# Design review: a nanobody against a Nocardia DUF732 protein

The target is a DUF732 domain-containing protein from Nocardia, possibly a single domain of it. The site spans helices and loops, where aspartates surround aromatic and aliphatic side chains.

Target sequence: MLKTVVATAMAAVGITMGAGAANAFTPQDELKFFLMDHQDWSPDFKQDDVDSSRVICGILDHRVPGDKARLIAIDRRYPSIGVGHLGVTDTEVSVLIYCPQHLLSS

Starting nanobody, 119 residues: QGQLVESGGGLVQPGGSLRLSCADAGSSFGSSRMAWYRQAPGKERELVARITKYFYETYADFVKGRFTISRDNAKSTLYLQMNSLKPEDTAMYYCARETSRKGETYRYWGQGTRVTVSA

The predicted pose of the binder on its target:
Amino acid sequence: MLKTVVATAMAAVGITMGAGAANAFTPQDELKFFLMDHQDWSPDFKQDDVDSSRVICGILDHRVPGDKARLIAIDRRYPSIGVGHLGVTDTEVSVLIYCPQHLLSS
Amino acid sequence: QGQLVESGGGLVQPGGSLRLSCADAGSSFGSSRMAWYRQAPGKERELVARITKYFYETYADFVKGRFTISRDNAKSTLYLQMNSLKPEDTAMYYCARETSRKGETYRYWGQGTRVTVSA
């Protein structure tokens, strides 16, 4: 009974403390945050950052000519959040990390 | 940061539709994460829908496909198409521009537009 009560209390504490959405970012995600200078963003913005890369890759998977250049242009129009360290764009970083098959596409 | 101005609210019967607009006078609309929130009397403000600069959309569970968020970057305008409205959708609806720094999310709010759903 004591073991069961302690296990229940620990599970309740664990559920309460672990019930939050702990964002487990991969090493690839952390590299994106570093290259984009997003390391100090909130967890929900970091998740949005990763999800946006998947949208970019999904768009490029349609292989419409000029789409990569158009996405880069959007990033450069708004450089404070679309351009990271050394002038790399969000689109270029996303392709490098998540969809490198598009590195050489036009 | 420019002002956010919501419009399109009003009184509508259950099952009706409304389209909310949010004009952003600022220069960063196209790169910003934009959202609609709502606040019913006596309740906390809650997320309705969110859209990224790459048009990735997320919705609160209570939306259940009834609302559609969209953006027109050429007009710097955010929209919320609201269909199949229910009395529980009655609230002030707020446009928000969202940013992040130092581990925190910051929201710049519009003044709101009122939606009332009643027979």
């Amino acid at each position: 009974m004591l073991k069961t009560v302690v296990a229940t209390a620990m599970a309740a504490v664990g559920i309460t403390m672990g019930a939050g959405a702990a964002n487990a970012f991969t090493p690839q995600d952390e590299l994106k945050f570093f290259l984009m200078d997003h390391q100090d963003w909130s967890p929900d913005f970091k998740q949005d950052d990763v999800d946006s890369s998947r949208v970019i890759c999904g768009i490029l998977d349609h292989r419409v000519p000029g789409d990569k250049a158009r996405l880069i242009a959007i990033d450069r129009r708004y450089p404070s959040i679309g351009v990271g360290h050394l002038g790399v764009t969000d689109t270029e970083v996303s392709v490098l990390i998540y969809c490198p098959q598009h590195l050489l596409s036009s | 940061q420019g002002q956010l101005v919501e419009s399109g609210g009003g009184l509508v019967q259950p099952g009706g539709s409304l389209r909310l607009s949010c004009a952003d006078a600022g220069s960063s609309f196209g790169s910003s994460r934009m959202a609609w929130y709502r606040q019913a009397p006596g309740k906390e403000r809650e997320l309705v829908a969110r859209i990224t600069k790459y048009f990735y959309e997320t919705y609160a569970d209570f939306v259940k496909g009834r609302f559609t968020i969209s953006r027109d970057n050429a007009k710097s305008t955010l929209y919320l198409q609201m269909n199949s409205l229910k009395p529980e959708d009655t609230a002030m609806y707020y446009c928000a521009r969202e940013t992040s720094r130092k581990g925190e999310t910051y929201r710049y709010w519009g003044q709101g537009t009122r939606v009332t759903v009643s027979a």

All structures and binding effects here are computational predictions, with no experimental measurement behind them. Numbering is sequential along each chain and follows no antibody scheme. Mutations are always in the binder and are made on the running best, initially the starting nanobody.

## 1. p.Glu98Leu + p.Arg101Met

The p.Glu98Leu + p.Arg101Met mutant, set against the running best, is predicted to be a roughly equivalent binder and is not kept. In CDR3, Leu98 rests against target Phe45 as glutamate did, and position 101 still only grazes target Asp40, so neither charge seems essential. Elsewhere, gains and losses may cancel: binder Arg50 gains a salt bridge to target Asp48, while binder Arg33 loses its bridge to Asp44 and binder Tyr54 its hydrogen bond to Asp90.

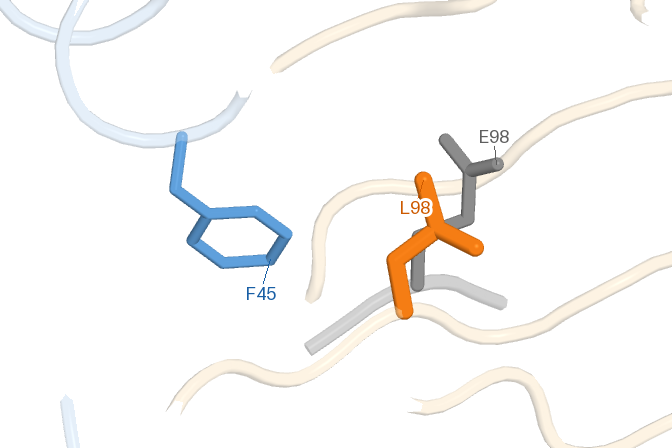
The p.Glu98Leu site, with the old side chain in gray, the new one in orange and target Phe45 in blue. The close-ups each come from a single predicted structure, whose polar contacts are dashed; the text goes by what most predictions agree on, which may be fewer bonds.

## 2. p.Gly30Val

The p.Gly30Val mutation likely makes the nanobody a looser binder than the running best and is dropped. In CDR1, valine presses against target Tyr78, which glycine only brushed. Binder Tyr54 loses its hydrogen bond to target Asp90, but mutant 1 tolerates that loss, so the contacts do not fully explain the result.

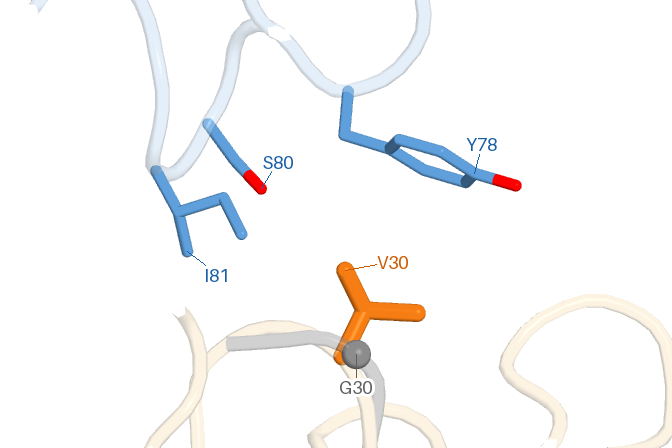
The p.Gly30Val site near target Tyr78, Ser80 and Ile81, with the old binder overlaid on the new pose.

## 3. p.Arg33Ile

The p.Arg33Ile mutant's affinity is estimated to be lower than that of the running best, so arginine stays. In CDR1, Arg33 lies against target Phe45 and forms a salt bridge with target Asp44. Isoleucine contacts target Phe45 and Asp48 in a shifted pose but cannot pair with a carboxylate. This acidic patch probably prefers a positive side chain.

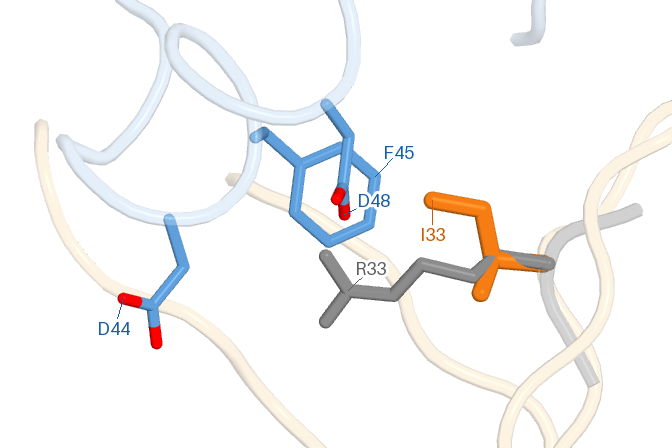
The p.Arg33Ile site with target Asp44, Phe45 and Asp48.

## 4. p.Arg33Thr + p.Tyr54Phe + p.Arg101Tyr

Against the running best, p.Arg33Thr + p.Tyr54Phe + p.Arg101Tyr likely loses heavily on binding and is discarded. The mutant cannot be placed reliably on the target. It lacks both the arginine that pairs with target Asp44 and the CDR2 hydroxyl that bonds to target Asp75 and Asp90. Losing both is a plausible cause, although no mutation is isolated.

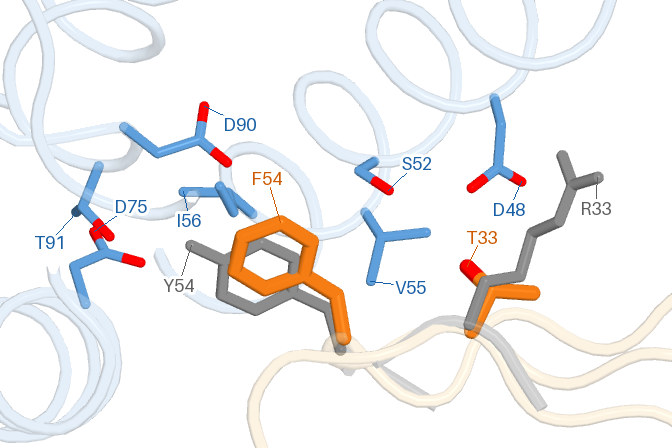
The p.Tyr54Phe and p.Arg33Thr sites, overlaid on the earlier pose, near target Asp48, Asp75 and Asp90.

## 5. p.Ser31Leu

The p.Ser31Leu mutant, set against the running best, is predicted to be a far weaker binder, and serine stays. In CDR1, Ser31 sits against target Tyr78, whereas the leucine version has no dependable pose. This single change suggests that the position has little room for a larger side chain.

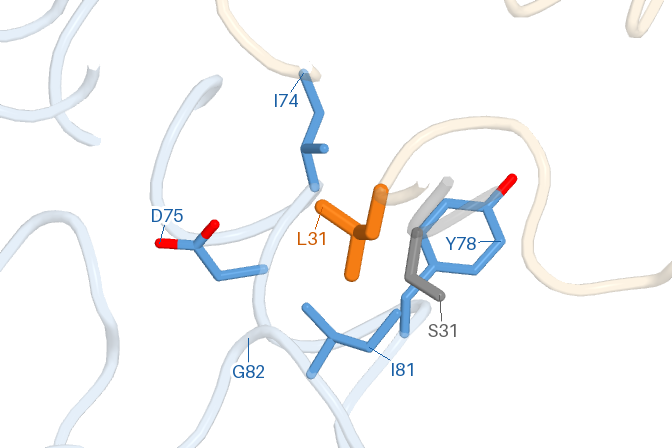
The p.Ser31Leu site with target Asp75, Tyr78 and Ile81.

## 6. p.Ser32Gly + p.Tyr54Phe

The p.Ser32Gly + p.Tyr54Phe pair likely loosens binding relative to the running best and is not kept. Phe54 contacts target Ile56 and Ile74 but cannot make tyrosine's hydrogen bonds to Asp75 and Asp90. Position 32, previously without a steady partner, skims target Ile81, and binder Ser31 leaves target Tyr78. The missing hydroxyl may be responsible, as may a more flexible CDR1.

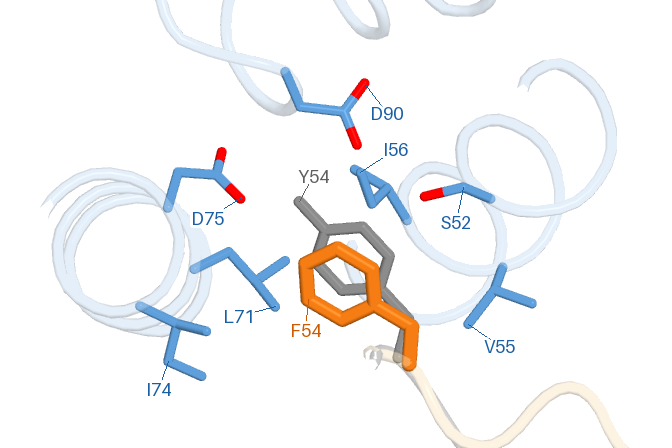
The p.Tyr54Phe site with target Ile56, Ile74, Asp75 and Asp90.

## 7. p.Gly30Ala + p.Tyr56Phe

The p.Gly30Ala + p.Tyr56Phe mutant's affinity is estimated to be higher than that of the running best, which it replaces. In CDR2, position 56 keeps target Val55 and trades Asp51 for Ser52, while Ala30 only brushes target Tyr78 and Pro79. A less polar ring may suit this helix face. The pose also shifts, with binder Lys53 giving up its salt bridge to target Asp75 and meeting Trp41, so the source of the gain is uncertain.

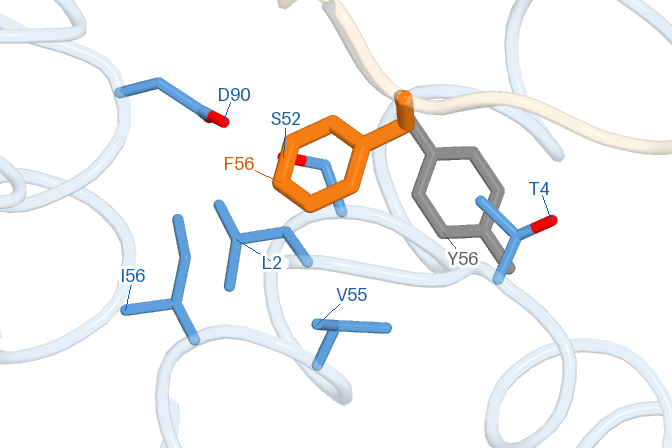
The p.Tyr56Phe site near target Ser52, Val55 and Ile56, with the old binder overlaid on the new pose.

## 8. p.Phe56Tyr + p.Thr99Val

Against the running best, p.Phe56Tyr + p.Thr99Val likely loses on binding and is dropped. Tyr56 moves back from target Ser52 to Asp51, still touching Val55. In CDR3, position 99 grazes target Phe45 as before, but binder Lys102 loses its backbone hydrogen bond with target Asp40. Either mutation could account for the decline.

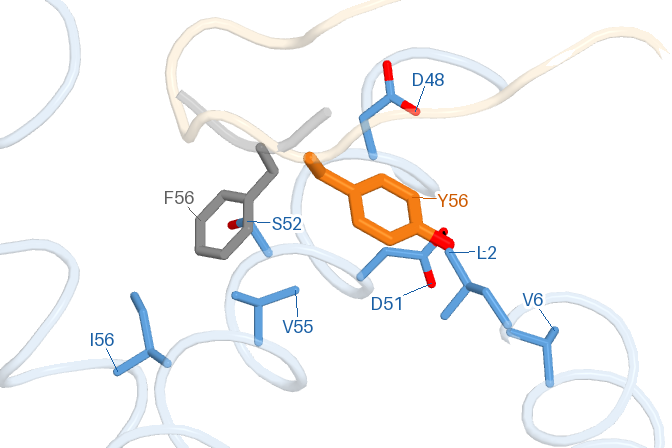
The p.Phe56Tyr site with target Asp51, Ser52 and Val55.

## 9. p.Thr99Val

The p.Thr99Val mutant, set against the running best, is predicted to be a weaker binder and is not kept. Valine, like threonine, hardly reaches target Phe45, yet the pose shifts and the backbone bond between binder Lys102 and target Asp40 disappears again. The cost appears indirect and may also explain mutant 8.

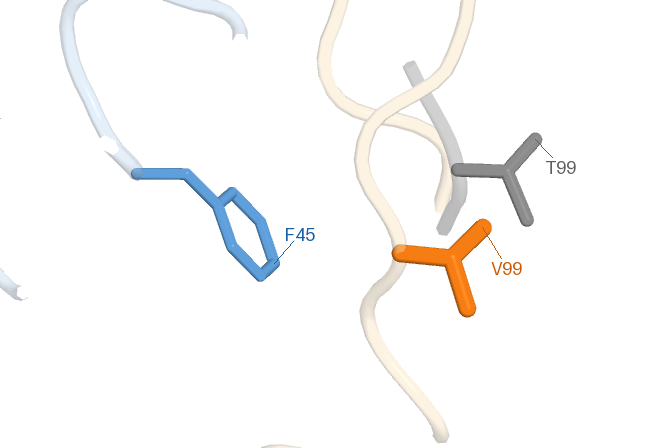
The p.Thr99Val site with target Phe45.

## 10. p.Phe56His + p.Thr99Glu + p.Arg101Tyr

The p.Phe56His + p.Thr99Glu + p.Arg101Tyr combination likely makes the nanobody a much looser binder than the running best and is discarded. No trustworthy pose emerges. Histidine is more polar than the ring that lay against target Val55, and both CDR3 mutations make the binder more negative near an acidic site. Any of these could contribute.

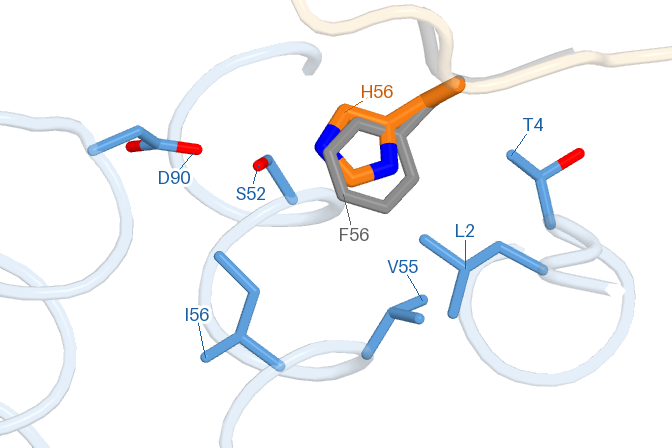
The p.Phe56His site, overlaid on the earlier pose, near target Ser52, Val55 and Ile56.

## 11. p.Ala30Gly + p.Ser32Phe + p.Thr99Val

The p.Ala30Gly + p.Ser32Phe + p.Thr99Val mutant's affinity is estimated to exceed that of the running best, and all three mutations carry forward. Phe32 settles against target Ile81, where serine had no steady contact, while Gly30 and Val99 touch the target only lightly. In the shifted pose, binder Ser31 regains target Tyr78 and bonds to the Pro79 backbone, and binder Lys53 recovers its salt bridge to target Asp75.

The new hydrophobic contact is an attractive explanation, but it is not isolated. Val99, unfavorable alone, may be outweighed here or may fit this pose better.

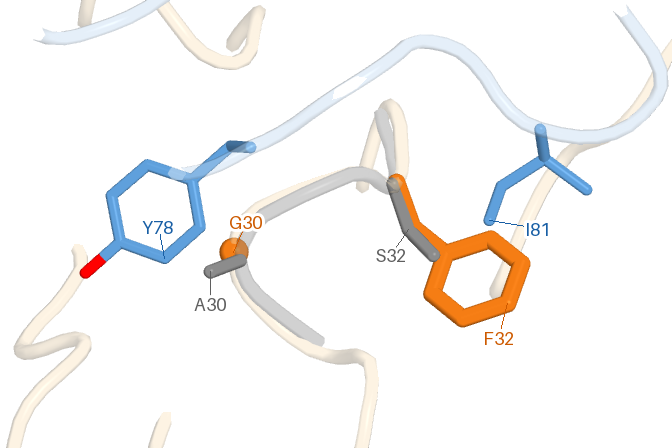
The p.Ala30Gly and p.Ser32Phe sites near target Tyr78 and Ile81, with the old binder overlaid on the new pose.

## 12. p.Phe32Tyr + p.Tyr54Phe + p.Ser100Arg

Against the running best, p.Phe32Tyr + p.Tyr54Phe + p.Ser100Arg likely loses on binding by a wide margin and is dropped. With no reliable pose, only the old contacts offer clues. The mutant adds a hydroxyl to the ring on target Ile81 and removes the one bonded to target Asp75. It also puts a long arginine where Ser100 fitted against target Trp41 and Phe45. These effects cannot be separated.

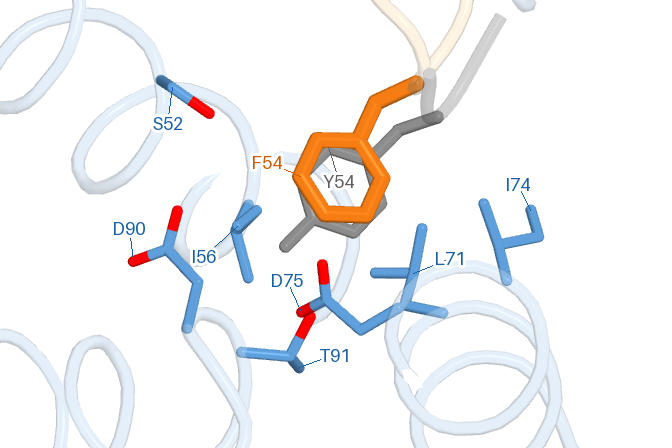
The p.Tyr54Phe site with target Ile56, Ile74 and Asp75.

## 13. p.Tyr54Glu + p.Ser100Tyr

The p.Tyr54Glu + p.Ser100Tyr mutant, set against the running best, is predicted to be a much weaker binder and is discarded. Its placement is unresolved. Glutamate replaces the ring against target Ile56 and Ile74 with a charge that Asp75 would probably repel. Tyrosine may be too large where Ser100 bonded to the backbone of target Ser42.

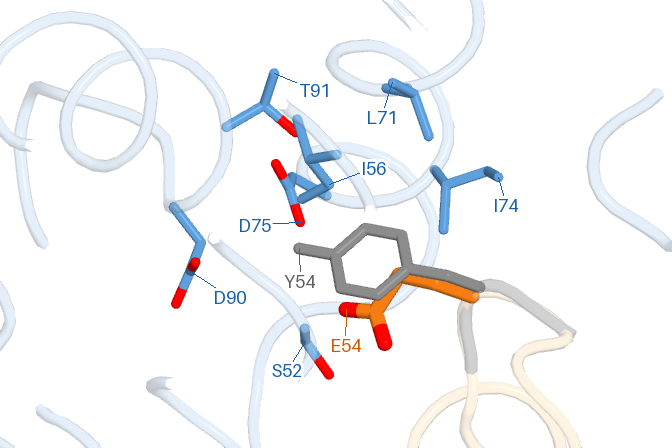
The p.Tyr54Glu site, overlaid on the earlier pose, near target Ile56, Asp75 and Asp90.

## 14. p.Glu57Pro

The p.Glu57Pro mutation likely makes the nanobody a tighter binder than the running best and is kept. In CDR2, Glu57 skimmed target Val5 and Ala7, and proline has no steady partner. The pose shifts, bringing binder Tyr54 against target Ser52. Proline may restrain the backbone, or removing a negative charge may help near this acidic surface.

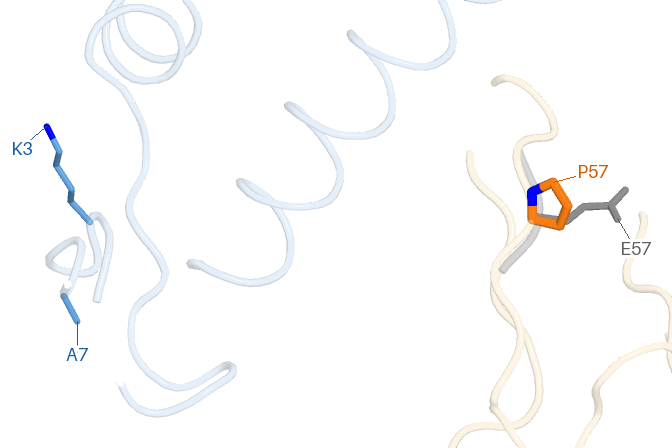
The p.Glu57Pro site with target Lys3 and Ala7.

## 15. p.Arg33Val + p.Lys53Trp + p.Phe56Thr

The p.Arg33Val + p.Lys53Trp + p.Phe56Thr mutant's affinity is estimated to be far below that of the running best, which stands. The mutant has no credible pose. It gives up Arg33's salt bridges to target Asp44 and Asp48, Lys53's bridge to target Asp75, and the ring covering target Ser52, Val55, Ile56 and Ile59. Charge pairing and hydrophobic packing probably both suffer.

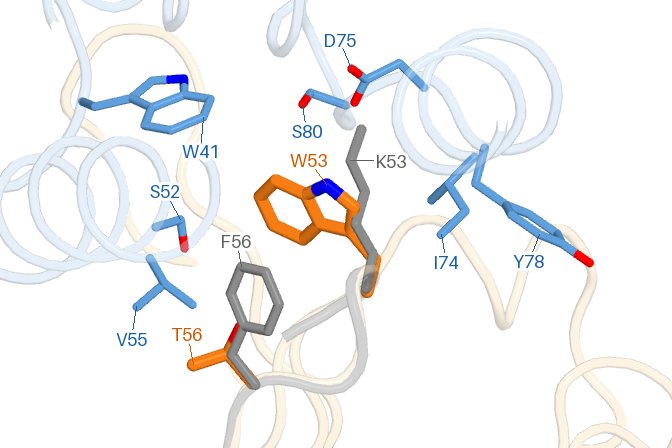
The p.Lys53Trp and p.Phe56Thr sites, overlaid on the earlier pose, near target Val55, Asp75 and Tyr78.

## 16. p.Ser31Gln + p.Tyr54Arg

Against the running best, p.Ser31Gln + p.Tyr54Arg likely loses badly on binding and is dropped. Arg54 forms salt bridges with target Asp75 and Asp90 but abandons tyrosine's packing against Ser52, Ile56 and Ile74. Gln31 loses serine's hold on target Tyr78, Pro79 and Ile81. Binder Phe32 and Lys53 also let go of target Ile81 and Asp75, respectively. The new salt bridges apparently cannot repay so much lost fit.

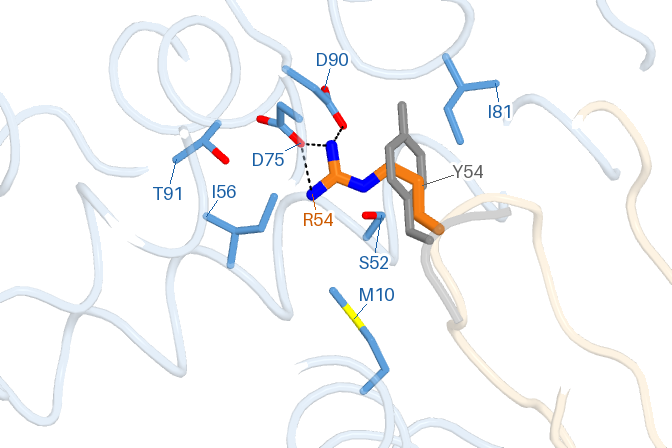
The p.Tyr54Arg site near target Ile56, Asp75 and Asp90, with the old binder overlaid on the new pose.

## 17. p.Phe55Gly

The p.Phe55Gly mutant, set against the running best, is predicted to be a stronger binder and takes its place. Neither residue at this CDR2 position has a steady target contact, but binder Lys53 now packs against target Asp75 as well as pairing with it. Glycine may let the loop turn more easily, although the contacts do not establish this.

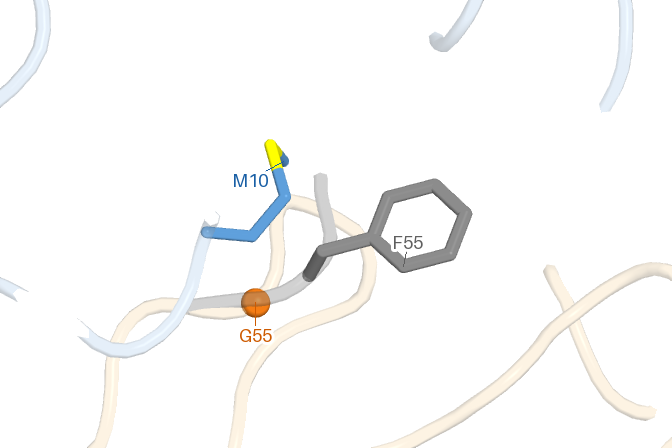
The p.Phe55Gly site with target Met10.

## The resulting design and what the target wants

Mutant 17 is the overall best, with a confidently modelled interface and far better predicted binding than the start. It carries p.Ser32Phe + p.Phe55Gly + p.Tyr56Phe + p.Glu57Pro + p.Thr99Val.

Final sequence: QGQLVESGGGLVQPGGSLRLSCADAGSSFGSFRMAWYRQAPGKERELVARITKYGFPTYADFVKGRFTISRDNAKSTLYLQMNSLKPEDTAMYYCAREVSRKGETYRYWGQGTRVTVSA

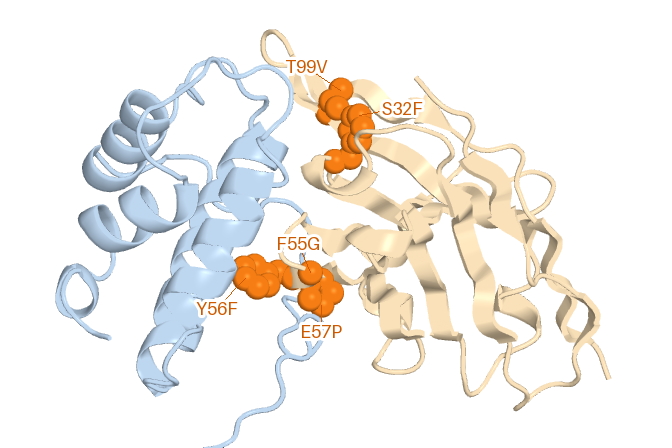
The whole final complex, with the target in pale blue, the binder in pale orange and side chains that differ from the start as orange spheres.

The predictions favor positive side chains at binder positions 33 and 53, with arginine facing target Asp44 and Asp48 and lysine facing target Asp75. They also favor aromatic rings on the hydrophobic patches: binder Phe32 on target Ile81, binder Phe56 on target Val55, Ile56 and Ile59, and binder Tyr54 on target Ile56 and Ile74, with a hydrogen bond to Asp75.

Small polar residues appear to suit the target's loops. Binder Ser31 sits by target Tyr78 and Pro79, while binder Ser100 and Thr105 bond to target Ser42, and the CDR3 backbone holds target Asp40. Binder Gly55 and Pro57 each improve predicted binding without a steady contact, perhaps by shaping CDR2.

The predictions disfavor valine at binder position 30, bulk at 31 and loss of the arginine at 33. Every mutant replacing Tyr54 or enlarging Ser100 also fares worse, although each carries other mutations. Acidic as the site is, they give no support for adding positive charge at the expense of close packing.